The binder covers a patch where a helix of the target lies beside the exposed edge of a β-sheet. The helix offers side chains to pack against, and the edge strand offers backbone hydrogen bonds. The target is an AsnC/Lrp transcription regulator ligand-binding domain protein from Candidatus Verstraetearchaeota, and the design is an 84-residue minibinder.

Target sequence: MVLACVLVFCEPGKFEEVLRNVKELQFVKRAFSVLGRCDVVAEIDAPTLEQVGLTVYEIARIDGVTSTETLVETIM

Starting binder: SPVTFFYELIQQAFKTALENGYKAEDLNNGIVKIRSLKKDGKAYLVVTVFILDDNKKPKGIVEVEGVVDGDKHKITKITVEKLN

Folding the sequences together gives this model.
Amino acid sequence: MVLACVLVFCEPGKFEEVLRNVKELQFVKRAFSVLGRCDVVAEIDAPTLEQVGLTVYEIARIDGVTSTETLVETIM
Amino acid sequence: SPVTFFYELIQQAFKTALENGYKAEDLNNGIVKIRSLKKDGKAYLVVTVFILDDNKKPKGIVEVEGVVDGDKHKITKITVEKLN
């Protein structure tokens, strides 16, 4: 299993919609809103690095997401 | 397709690391950072692989940049920085 942490940056006023959509993704273990450096934090737990990458891309496509930054644990 | 492009960037980063003298074992200790930015209808994507020594300090950095514009995507930059 591959663990990753995603920092999600949102357009103003979009945090709740983005959080709701992030929580629905298959490999998102949990997600929550924060005040500070980013707007939403998501934890990914996926079988492969490919599935982590696809999940990050799906997060990045959500309406209201302006940028993402993901840190992945050691992959092998 | 744009859906798989992050994976393509990751694969390129690992290929580039191997081509520059790092071993598969070195990559197992690495940290993968993935960044995206949407701007002006395009997505700018960056994969950074930090290759660590036994003390968890970076001994090399491989970075691959790409862009997605509608149905088109391409790798735009590949860099390697050896730190030791």

All structures and effects on binding described here are computed predictions, not laboratory measurements. Each step makes one or two replacements in the binder and is compared with the template, meaning the best design so far.

Step 1 puts I34E in the binder's first strand, and the variant ranks worse. Ile34 pairs its backbone with the target's Thr70, whereas the glutamate version has no reliable predicted pose. Glutamate could make the same backbone bond, so the likely trouble is a charge placed near nonpolar target side chains.

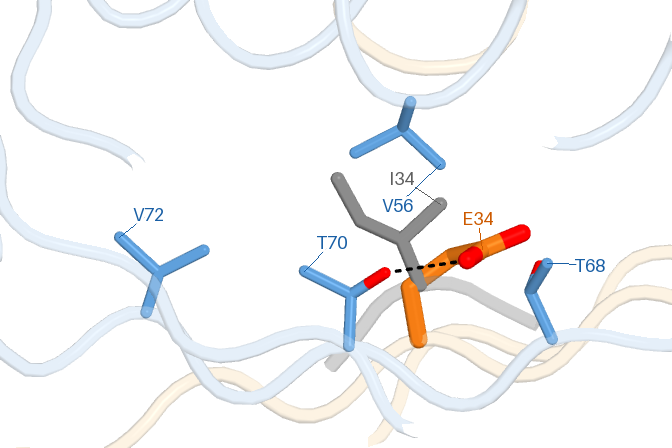
I34E, with the old side chain in gray, the new one in orange, and target residues Val56, Thr68, Thr70 and Val72 in blue. The close-ups each come from a single predicted structure, whose polar contacts are dashed; the discussion ignores those that don't recur across predictions.

Step 2 combines Y7R with S36G and also ranks worse. In the template, Tyr7 on the first helix rests against target Glu50, while Ser36 on the first strand hydrogen-bonds to target Thr68 through both backbone and side chain. The variant cannot be placed with confidence. Glycine removes a hydroxyl and may loosen the strand, but either replacement could be responsible.

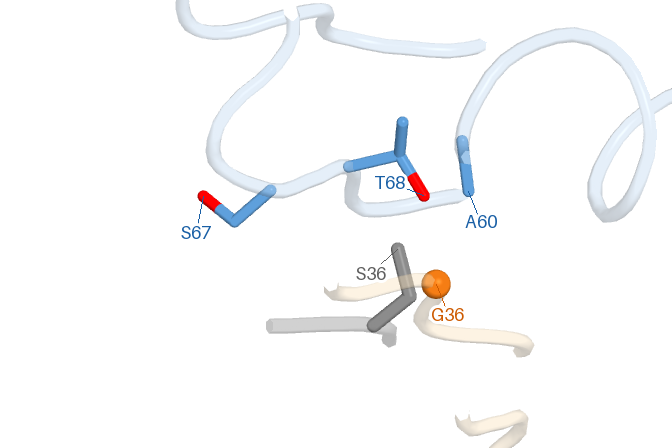
S36G beside target Ala60, Ser67 and Thr68.

With K33H, step 3 gives a worse-ranking design. Lys33, on the first strand, forms a salt bridge with target Glu69. Histidine is shorter and mostly uncharged, so it probably cannot keep that pairing, although its modelled complex is too uncertain to show this.

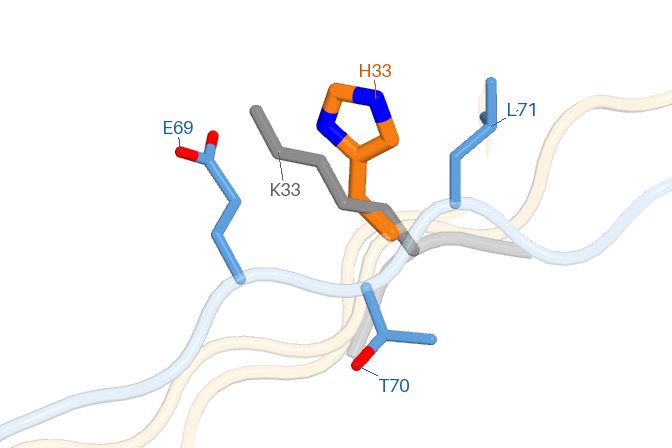
K33H with target Glu69, Thr70 and Leu71.

N28I, in the second helix, leaves the ranking about the same in step 4. Asparagine and isoleucine both lie against target Met76, and making this contact more hydrophobic brings no evident benefit. The template keeps Asn28.

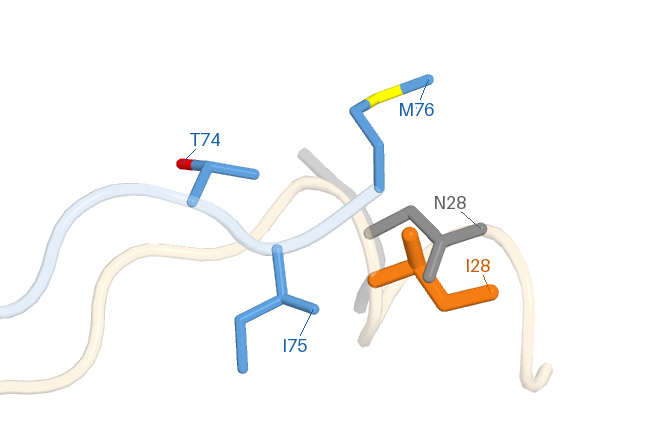
N28I near target Thr74, Ile75 and Met76.

Step 5 tries Y7F, which ranks worse. The only thing removed is the hydroxyl of the tyrosine that meets target Glu50, yet the prediction no longer settles on a binding mode. A polar tip may suit that acidic neighbour, but the template shows no hydrogen bond there to explain the loss.

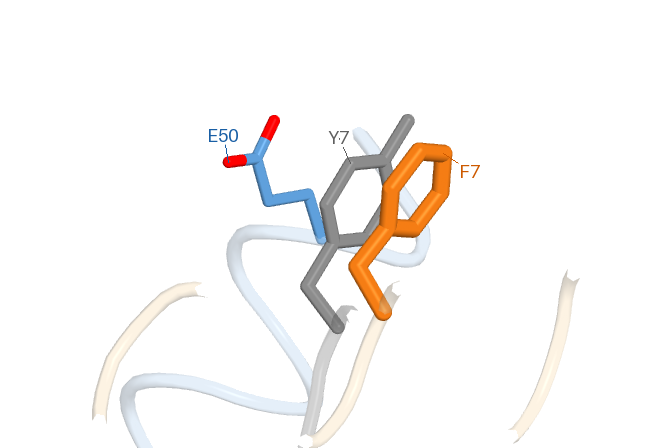
Y7F next to target Glu50.

In step 6, K38W ranks worse than the template. Lys38 hydrogen-bonds to the backbone of target Ala60, Ile62 and Val65, where the helix ends and turns into a loop, and its own backbone pairs with target Thr66. Tryptophan yields no dependable pose. Exposed carbonyls at a helix end welcome a positive amine, a role that a bulky indole presumably cannot fill.

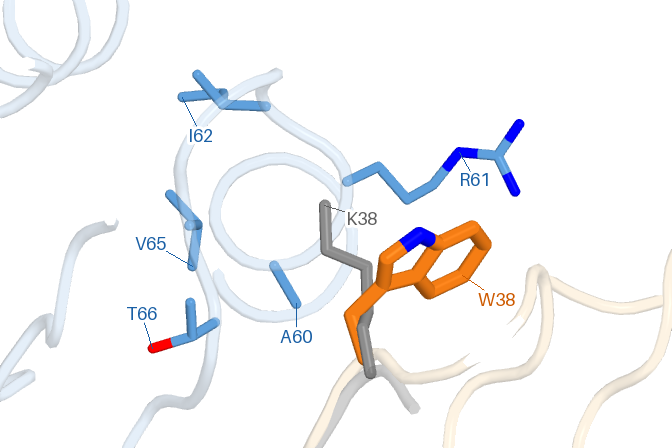
K38W among target Ala60, Arg61, Ile62, Val65 and Thr66.

Step 7 makes the replacement I34V, and the ranking is again worse. Valine suits strands and should be able to pair with target Thr70 as isoleucine does, but the binder's placement becomes uncertain. Taken with the glutamate result, this suggests that the position needs nonpolar character and enough reach.

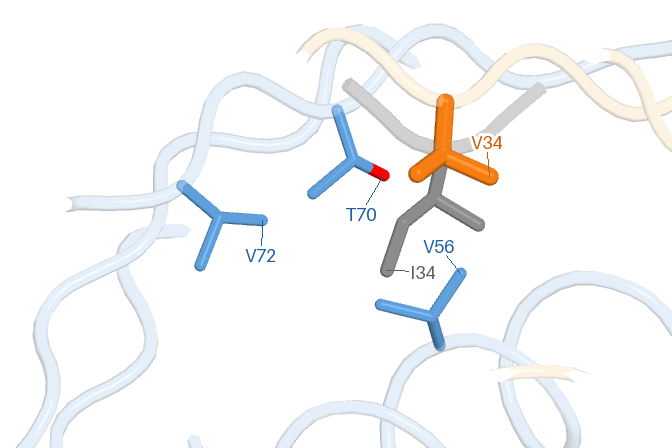
I34V with target Val56, Thr70 and Val72.

V3S, near the beginning of the first helix, ranks far better in step 8 and becomes the template. Val3 touches target Leu54, while Ser3 lies against target Tyr57, and the binder's Pro2 joins it there. A smaller side chain plausibly lets this end of the helix settle against the aromatic ring.

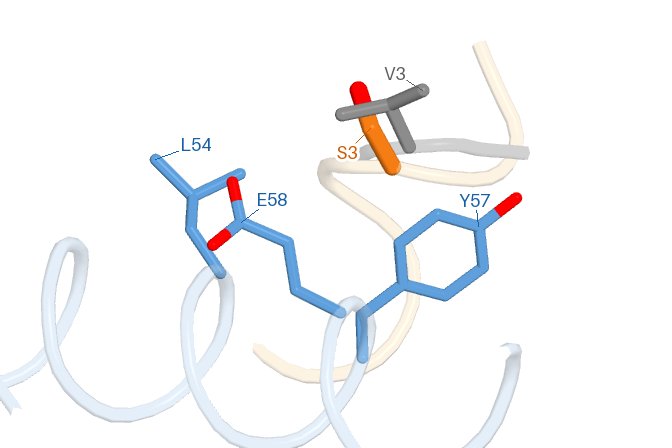
V3S beside target Leu54, Tyr57 and Glu58.

Step 9 pairs S3E with Y7L, and the result ranks far worse. Glu3 still meets target Tyr57. Tyr7 in this template reaches both Leu49 and Glu50 of the target, but Leu7 keeps only Glu50. The cost could come from that lost contact, from a larger, charged residue at position 3, or from both.

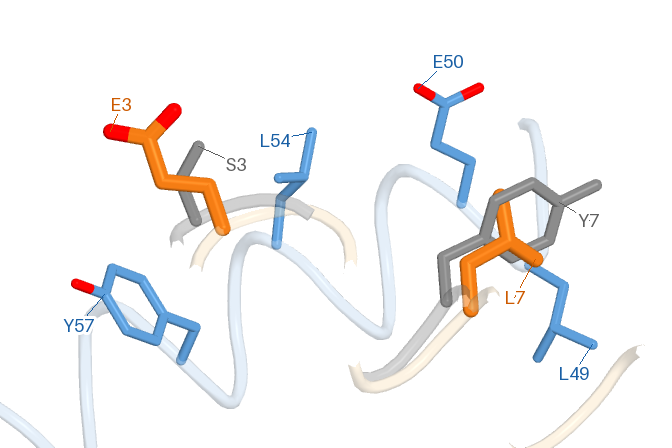
S3E and Y7L with target Leu49, Glu50, Leu54 and Tyr57.

N28L and K38H together rank far worse in step 10. The template's Asn28 only grazes target Met76, whereas Lys38 holds its hydrogen bonds at the end of the target helix. No trustworthy complex emerges for the variant. Steps 4 and 6 make the lysine the likelier cause, though this pair does not isolate it.

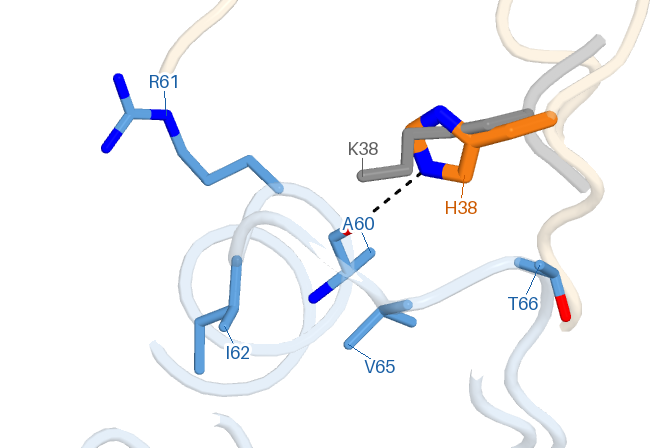
K38H among target Ala60, Arg61, Ile62, Val65 and Thr66.

Step 11 introduces G30I and A43L, ranks better, and both are carried forward. Position 30, on the first strand, has no consistent target contact in either the template or the variant. On the second strand, Ala43 has none either, but Leu43 reaches target Tyr57 and Ala60. That added hydrophobic packing is a plausible explanation, although neither replacement is tested alone.

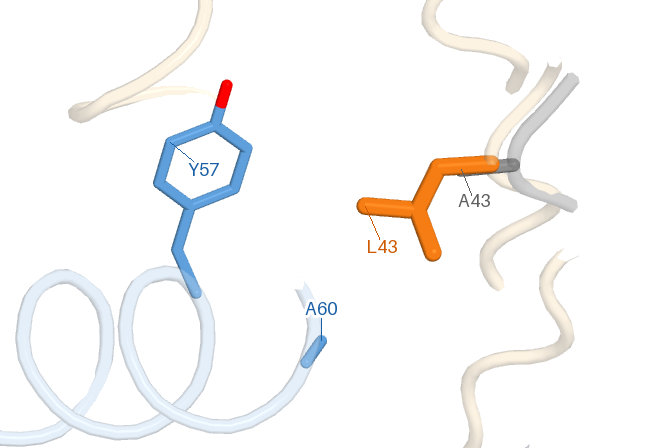
A43L facing target Tyr57 and Ala60.

The ranking hardly moves with F14K and Y22W in step 12, so neither is kept. Phe14, on the first helix, sits against target Leu49, which lysine only brushes. The binder's loop position 22 makes no lasting contact with either side chain. Unless the two effects cancel, the Phe14 contact seems to matter little.

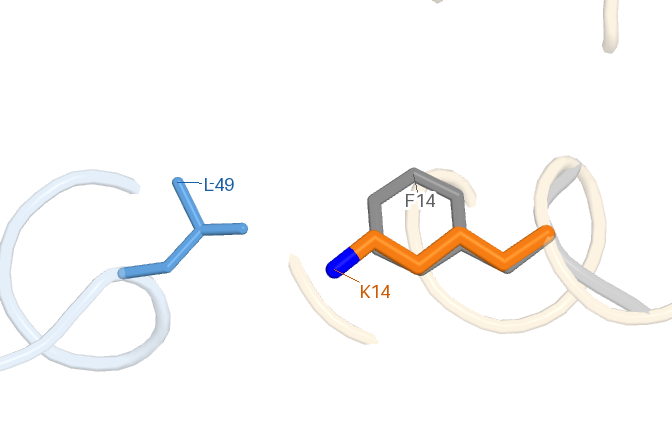
F14K next to target Leu49.

Step 13 places V32D and L37R in the first strand and ranks worse. Asp32 retains valine's backbone pairing and packing with target Val72. Arg37 lies against target Ser67, where leucine only skims Thr66 and Ser67, and the binder's Lys33 gains a contact with target Leu71. These contacts do not explain the drop. One possibility is that aspartate, a poor strand former, is costly beside a nonpolar valine.

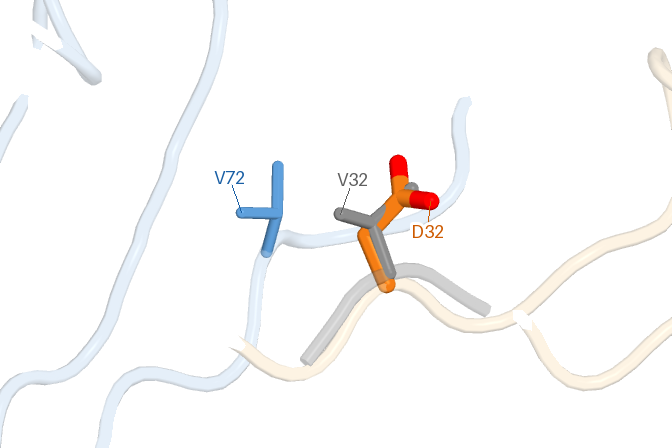
V32D beside target Val72.

In step 14, S3A ranks about level with the template, which keeps its serine. Alanine preserves the contact with target Tyr57, while the binder's Phe14 loses touch with target Leu49. Since the hydroxyl appears dispensable, small size is probably what sets serine apart from valine here.

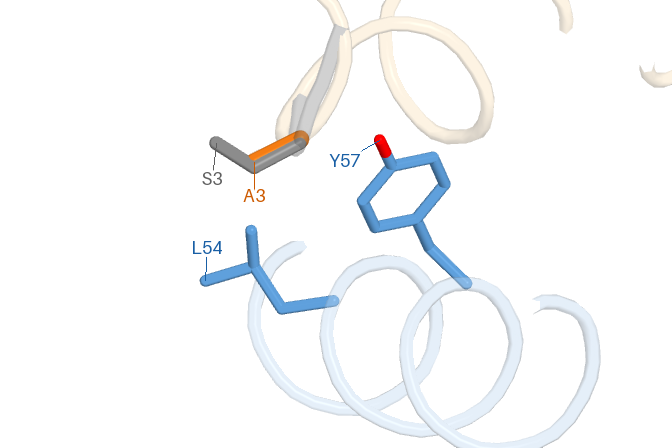
S3A with target Leu54 and Tyr57.

R35K makes little difference to the ranking in step 15 and is not retained. Both long, basic side chains extend from the first strand to lie along target Glu69, so they seem interchangeable. A new contact between binder Phe14 and target Met76 brings no clear advantage.

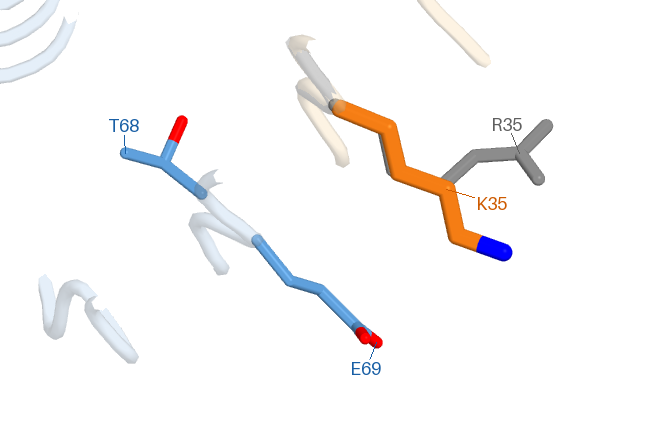
R35K near target Thr68 and Glu69.

Step 16 makes F6V in the first helix, and the design ranks far better, becoming the template. Phe6 contacts target Gly53, Val56 and Tyr57, and valine keeps Gly53 and Tyr57. Meanwhile the binder's Ile34 gains packing against target Val56 and Thr70, and Leu43 extends to target Arg61. The phenyl ring may act as a wedge, so that shrinking it lets neighbouring side chains seat more closely.

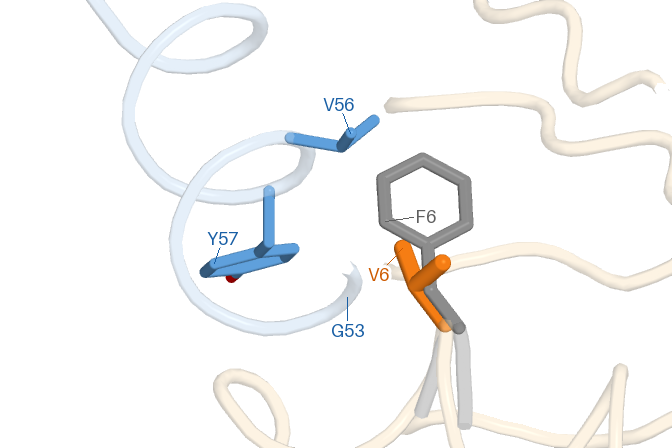
F6V facing target Gly53, Val56 and Tyr57.

The best design overall carries V3S, F6V, G30I and A43L. It ranks far better than the starting binder, and its interface is predicted with confidence.

Final binder: SPSTFVYELIQQAFKTALENGYKAEDLNNIIVKIRSLKKDGKLYLVVTVFILDDNKKPKGIVEVEGVVDGDKHKITKITVEKLN

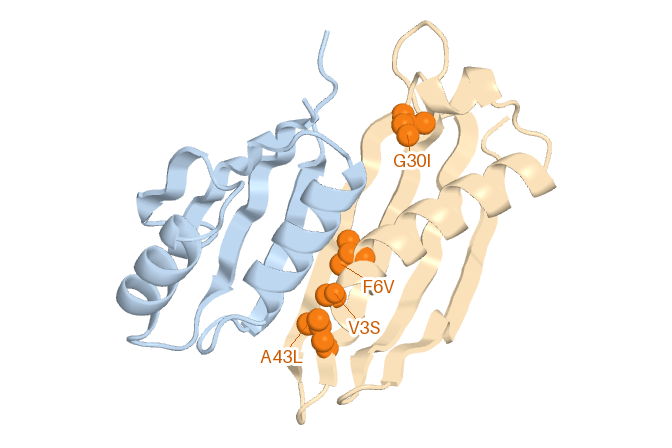
The whole final complex, with the target in pale blue, the binder in pale orange, and side chains that differ from the start as orange spheres.

For this target, the predictions favor a binder strand that extends the sheet, with Val32, Ile34, Ser36 and Lys38 pairing with target Val72, Thr70, Thr68 and Thr66. Along that strand they prefer isoleucine at 34, lysine at 33 for the salt bridge to target Glu69, and lysine at 38 to cap the target helix. Position 35 accepts either arginine or lysine. Val32 and Ser36 also look worth keeping, although that evidence comes from paired replacements.

Against the target helix, the predictions favor a small residue at binder position 3, valine over phenylalanine at 6, and tyrosine at 7 beside target Leu49 and Glu50. Leucine at 43, introduced together with Ile30, adds cover around target Tyr57. Binder positions 14, 22 and 28 appear more forgiving. The things to avoid are excess bulk at 3 and 6, acidic residues at the strand's nonpolar positions, and the loss of Tyr7 or either interface lysine.